Biochemist: The target is a C_GCAxxG_C_C family protein from Bacillota, or possibly one domain of it.

Its sequence: MSHIEKAKELRAIVTPHYNCAQAVVIPFAQEAGLTDEQAYNIARNFGAGMKMGSVCGGITGGLMVLGLFGVDDPATIKAYYKHFTDHHDGLLNCKDLLAVSAKKGEVKKTHCDGMVYEAIMAVETILKEKGKIA

The starting 80-residue minibinder: QSEVDRLLEEVPDIDPAEDVIFGGILSKPELFIMAKQAVRLLKKGNLSEEDRADIPEAKYFLAFMKRNYPKEYRRAVREV

The two are predicted to dock like this:
Amino acid sequence: MSHIEKAKELRAIVTPHYNCAQAVVIPFAQEAGLTDEQAYNIARNFGAGMKMGSVCGGITGGLMVLGLFGVDDPATIKAYYKHFTDHHDGLLNCKDLLAVSAKKGEVKKTHCDGMVYEAIMAVETILKEKGKIA
Amino acid sequence: QSEVDRLLEEVPDIDPAEDVIFGGILSKPELFIMAKQAVRLLKKGNLSEEDRADIPEAKYFLAFMKRNYPKEYRRAVREV
């Protein structure tokens, strides 16, 4: 099952709820040496922009994955953030991204799931380039 | 009782921290815009697979709005 397919599965589950950060981290958990439970718990407070409308949970979930694989060099992290700001009107915060999405007529979950998939793809690209995954 | 009110009689369990975020961080205009999008989804006649997956959270959010921001809720239901 691909990382994206796993994330789609998690985001379709109503109970228990999997937030956007959890949906990014859990698909990589076993590859990174974590149990699904550990990944769930590490990411549990990062949904909805760290529960305060701050940086999108998909984006912070991706940072957690990069960290689990030892990827932390400033140039890579800068490029990671630049990907999102280039594609999202310079915005990173959940609150601001949701406001823009609502003006376009998008439903919240559709927007948030899109951010999850985008973050997974960005992380996969980085991890493959760094030789961390196949 | 609106069609939307009837759909909210059965609301899925979801992380209660969402109430804190919605009520404590987002402004009333932002909440109202989101409410209209959620109502639009619930009134949509031809649901894609992605639309169907979005309905539980939309119901939860509108139940939150009906409970905590009833004027904005009623306005959203009326305007959509």

Where is the site?

Structural biologist: It spans the target's helices and loops from Cys94 to Asp113, plus loop residues around His17 and Lys51. All structures and binding outcomes here are computed, and none has been checked by experiment. Each round makes substitutions in the incumbent, the best design so far.

Biochemist: What does E50Q do?

Structural biologist: Predicted binding is much stronger, and this becomes the incumbent. The starting binder cannot be placed reliably, whereas Gln50, in helix 4, rests against target Thr110 and hydrogen-bonds to target Asp113. Replacing an acid with an amide probably removes repulsion from that aspartate while supplying a donor.

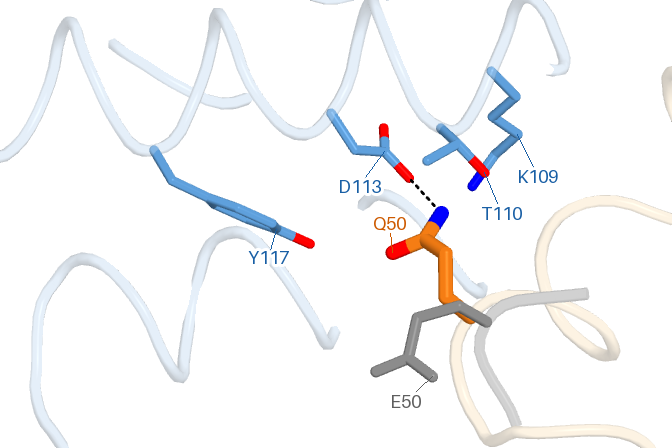
E50Q, with the old side chain gray, the new one orange, and target Lys109, Thr110, Asp113 and Tyr117 blue. The close-ups each come from a single predicted structure, whose polar contacts are dashed; the discussion ignores those that don't recur across predictions.

Biochemist: And G24S, in helix 2?

Structural biologist: Predicted binding is weaker, so glycine stays. Neither residue contacts the target steadily. Elsewhere, binder Ile21 and Phe22 gain contacts while Glu30 and Ile33 lose some, which leaves the cause unclear.

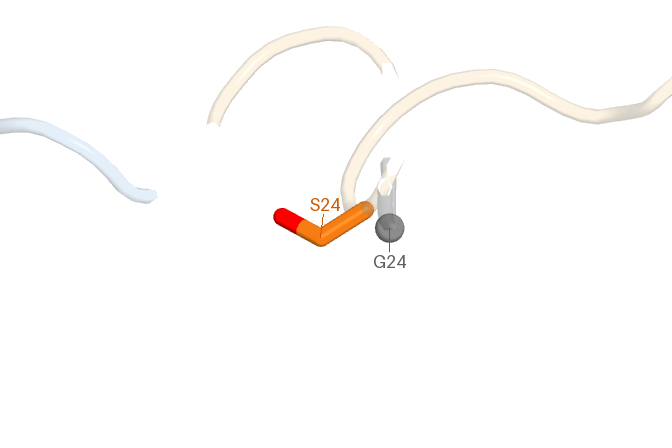
G24S, with no target residue near enough to draw.

Biochemist: How about I25D/L26Q?

Structural biologist: The pair is predicted to be very damaging and is dropped. Binder Ile25 lies against target Met52, Gly53 and Lys95, and binder Leu26 meets the same lysine. The variant has no dependable placement, plausibly because polar groups replace this nonpolar packing.

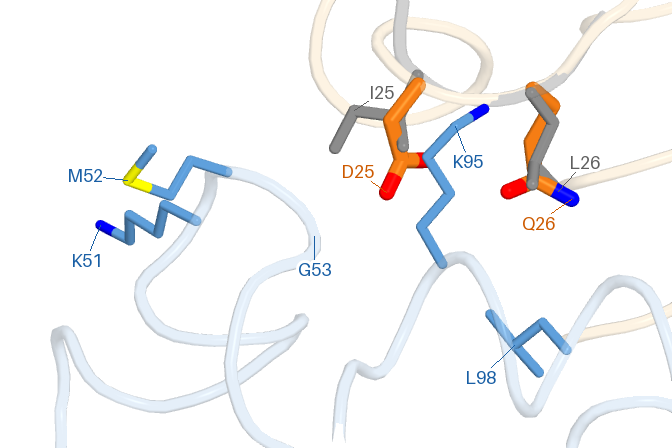
I25D/L26Q laid onto the earlier pose, near target Lys51, Met52, Gly53, Lys95 and Leu98.

Biochemist: What happens with V20Y/E30F?

Structural biologist: Predicted binding is far weaker, and the incumbent stands. Binder Val20 ordinarily meets target Lys51, and binder Glu30 meets target Ala99. With both aromatics, the binding mode becomes uncertain; either ring might be too bulky.

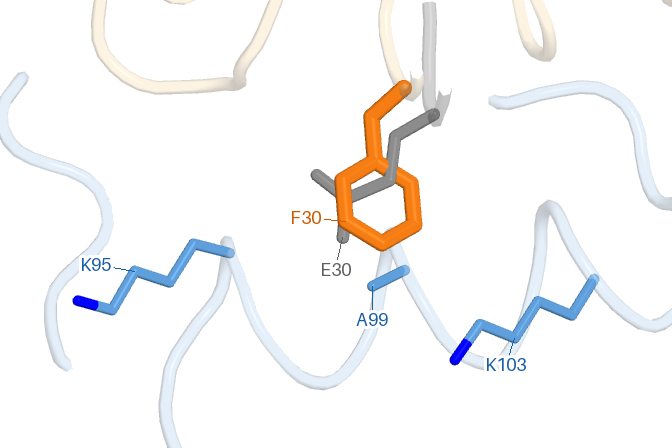
E30F beside target Lys95, Ala99 and Lys103.

Biochemist: And E30F/P56F?

Structural biologist: This is also predicted to be very damaging and is discarded. In the incumbent, binder Pro56 sits against target Val14, but the variant cannot be positioned reliably. Phe30 is the shared suspect in these two rounds, though neither isolates it.

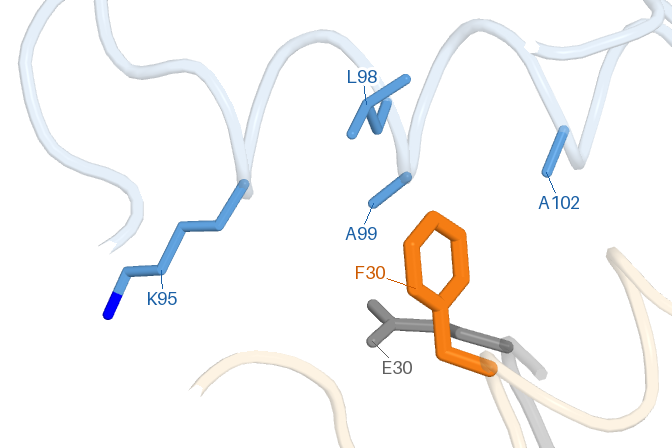
E30F beside target Lys95, Leu98, Ala99 and Ala102.

Biochemist: What about A17E/Q37N?

Structural biologist: Predicted binding is much stronger, and both carry forward. Binder Ala17 only grazes target Lys51, while the longer, negative Glu17 forms a salt bridge with it. In helix 3, Asn37 keeps glutamine's contacts with target Gly105, Glu106 and Val107, and its shorter side chain hydrogen-bonds to the target backbone at Ala102 and Glu106. Either gain could outweigh binder Asp54 losing contact with target Lys109.

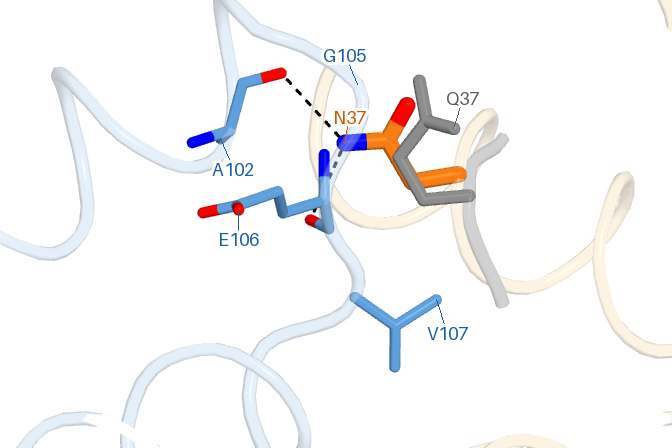
Q37N with target Ala102, Gly105, Glu106 and Val107.

Biochemist: How does N37H fare?

Structural biologist: It weakens predicted binding, so Asn37 stays. Histidine keeps the backbone hydrogen bond to target Ala102 but loses the one to Glu106. Extra packing here and elsewhere apparently cannot replace the amide's paired bonds.

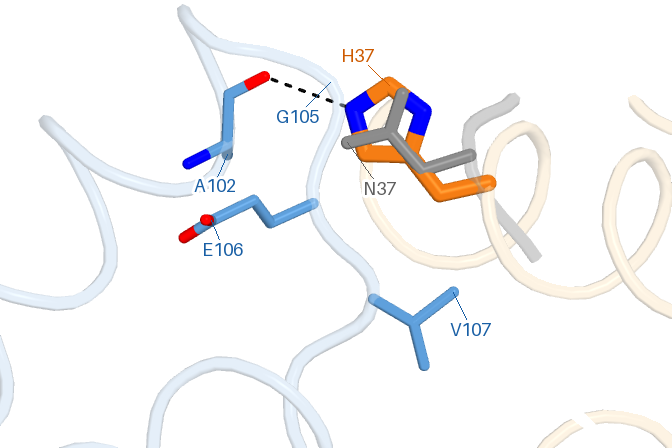
N37H with target Ala102, Gly105, Glu106 and Val107.

Biochemist: And I25Q?

Structural biologist: It is predicted to be damaging, and Ile25 remains. Glutamine still reaches target Met52 and Gly53 but loses Lys95. Isoleucine's branched hydrocarbon probably suits the lysine's aliphatic stem better.

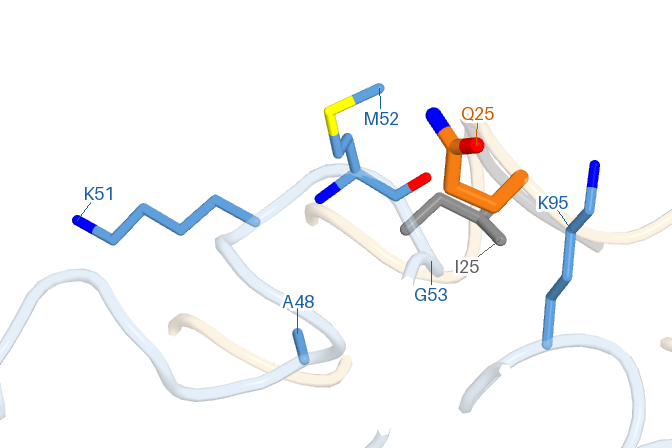
I25Q among target Ala48, Lys51, Met52, Gly53 and Lys95.

Biochemist: What does F22M/Y60Q do?

Structural biologist: This round is predicted to be advantageous, giving a new incumbent. Binder Phe22 leans on target Lys108, whereas Met22 settles against target Cys94, Lys95 and Leu98, perhaps helped by its flexibility. Binder Tyr60 has no consistent partner, and Gln60 merely brushes target Val14. The contacts point toward methionine, but the two effects cannot be separated.

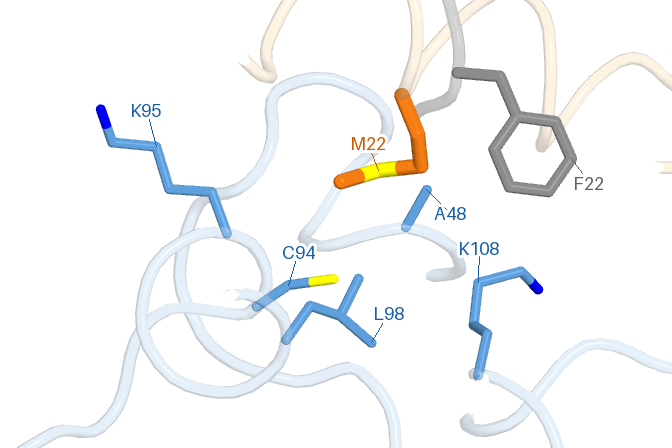
F22M among target Ala48, Cys94, Lys95, Leu98 and Lys108.

Biochemist: How about R40N?

Structural biologist: Predicted binding is essentially unchanged, and the incumbent stays. Binder Arg40 only skims target Gly105 and Asn40 makes no lasting contact, so there seems little to lose.

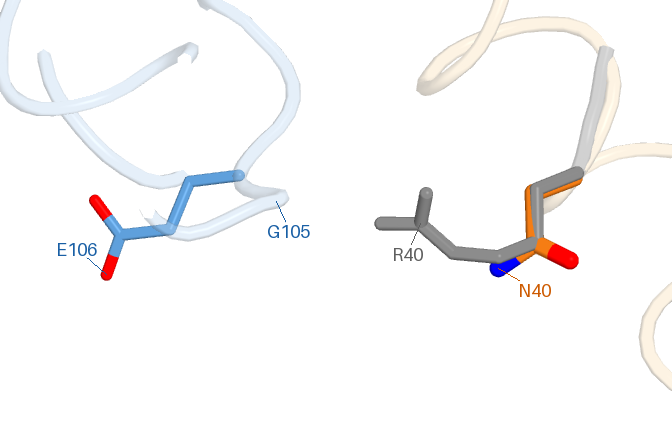
R40N near target Gly105 and Glu106.

Biochemist: And E18A/P56M?

Structural biologist: Much weaker predicted binding rules this pair out. Binder Glu18 hydrogen-bonds to target His17 and forms a salt bridge with target Lys108; alanine can do neither. Binder position 56 grazes target Val14 with either side chain, so the missing carboxylate is the likelier cause, though it is not isolated.

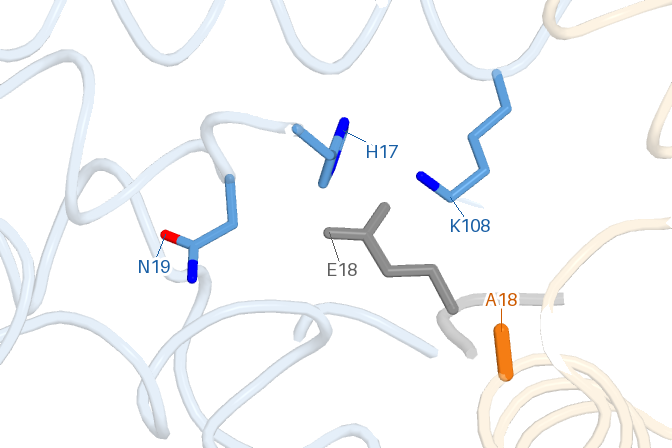
E18A near target His17, Asn19 and Lys108.

Biochemist: What happens with M22D/N37R?

Structural biologist: It is predicted to be very damaging and is not kept. No trustworthy arrangement emerges. Aspartate would bring charge to methionine's nonpolar contacts around target Leu98, and arginine may be too long to reproduce asparagine's backbone bonds. Either could be responsible.

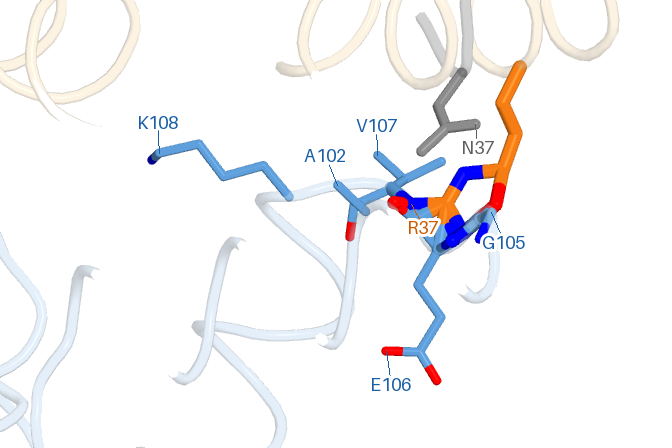
N37R with target Ala102, Gly105, Glu106, Val107 and Lys108.

Biochemist: What about M34W/D54N?

Structural biologist: Predicted binding is far weaker, so neither is adopted. Binder Met34 rests on target Lys108, and tryptophan adds target Leu98, Ala102 and Val107. Binder Asn54 keeps aspartate's hydrogen bond to target Thr110 and removes a like charge near target Asp113. Yet binder Glu18, Leu26 and Gln50 all lose packing. The large ring may shift the interface, although Asn54 could contribute.

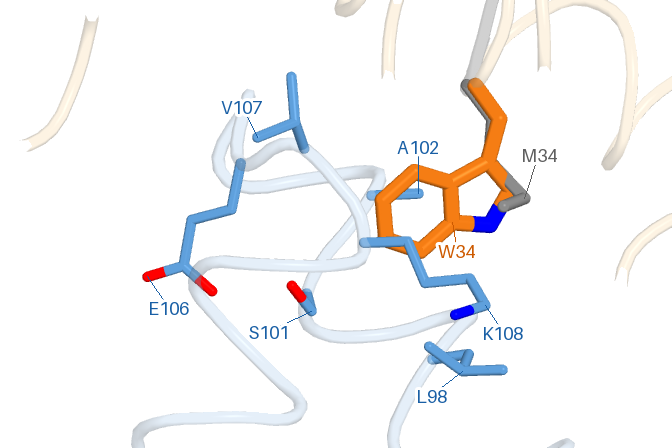
M34W among target Leu98, Ala102, Val107 and Lys108.

Biochemist: And E30L?

Structural biologist: It is predicted to be tolerated, without displacing the incumbent. Leucine sits more fully against target Ala99 than glutamate does, but binder Ile21 loses target Ala48 and binder Met22 loses target Leu98, possibly cancelling the gain.

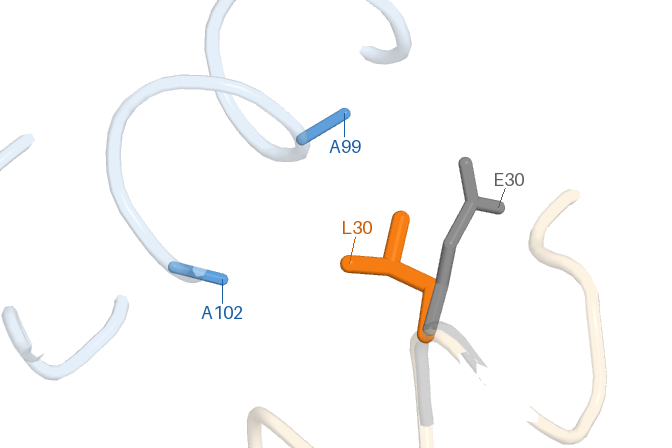
E30L beside target Ala99 and Ala102.

Biochemist: How does E30R/Q60K fare?

Structural biologist: Predicted binding is much weaker, and the pair is dropped. Binder Arg30 makes fuller contact with target Ala99, and Lys60, like glutamine, just brushes target Val14. Meanwhile, binder Glu18 and Ile21 lose packing with target His17 and Ala48, respectively. Added positive charge may be unwelcome at this lysine-rich site.

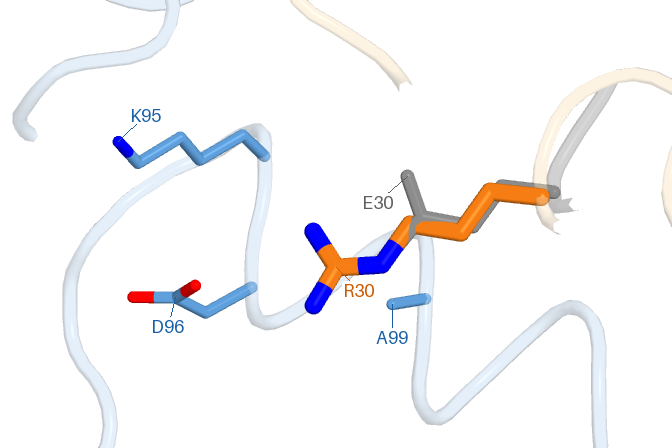
E30R beside target Lys95, Asp96 and Ala99.

Biochemist: What does I33D do?

Structural biologist: Predicted binding holds about level, and Ile33 stays. Both side chains contact target Ala102, while a few contacts shift elsewhere, suggesting that this position need not be hydrophobic.

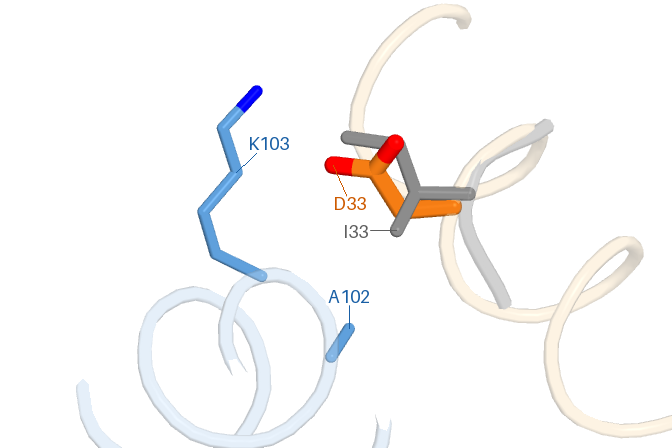
I33D near target Ala102 and Lys103.

Biochemist: And P56A?

Structural biologist: This substitution is predicted to be tolerated but is not carried forward. Proline and alanine both make only glancing contact with target Val14, consistent with a peripheral position.

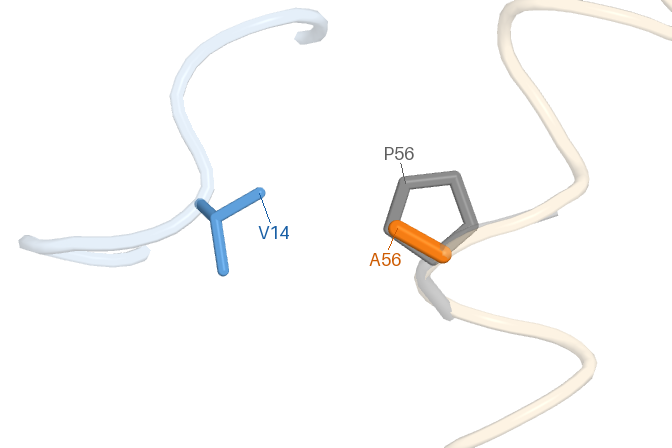
P56A near target Val14.

Biochemist: Which design ranks best overall?

Structural biologist: The one carrying A17E/F22M/Q37N/E50Q/Y60Q, with a confidently modelled interface and far stronger predicted binding than the start.

Its sequence: QSEVDRLLEEVPDIDPEEDVIMGGILSKPELFIMAKNAVRLLKKGNLSEQDRADIPEAKQFLAFMKRNYPKEYRRAVREV

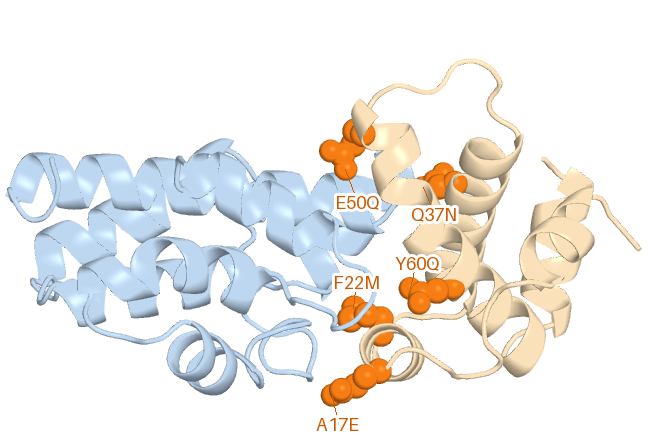
The final complex, with the target pale blue, the binder pale orange, and side chains that differ from the start as orange spheres.

Biochemist: So what does this target want from a binder?

Structural biologist: The predictions favor acids facing its lysines: binder Glu17 for target Lys51, and binder Glu18 and Glu57 for target Lys108. They favor aliphatic side chains at binder Ile21, Met22 and Ile25, covering the target around Ala48, Met52, Lys95 and Leu98, with support from binder Leu26, Met34 and Leu41. Single substitutions give the clearest case for Ile25 and for two binder amides: Gln50 opposite target Asp113, and Asn37 bonding to the target backbone.

Binder positions 33, 40 and 56 each tolerate the single substitution tried, and position 30 accepts leucine. The predictions disfavor an acid at 50, serine at 24, glutamine at 25 and histidine at 37. Paired substitutions warn, less specifically, against removing Glu18, putting charge at 22 or 25, introducing large aromatics at 20, 30 or 34, and bringing more positive charge to this site.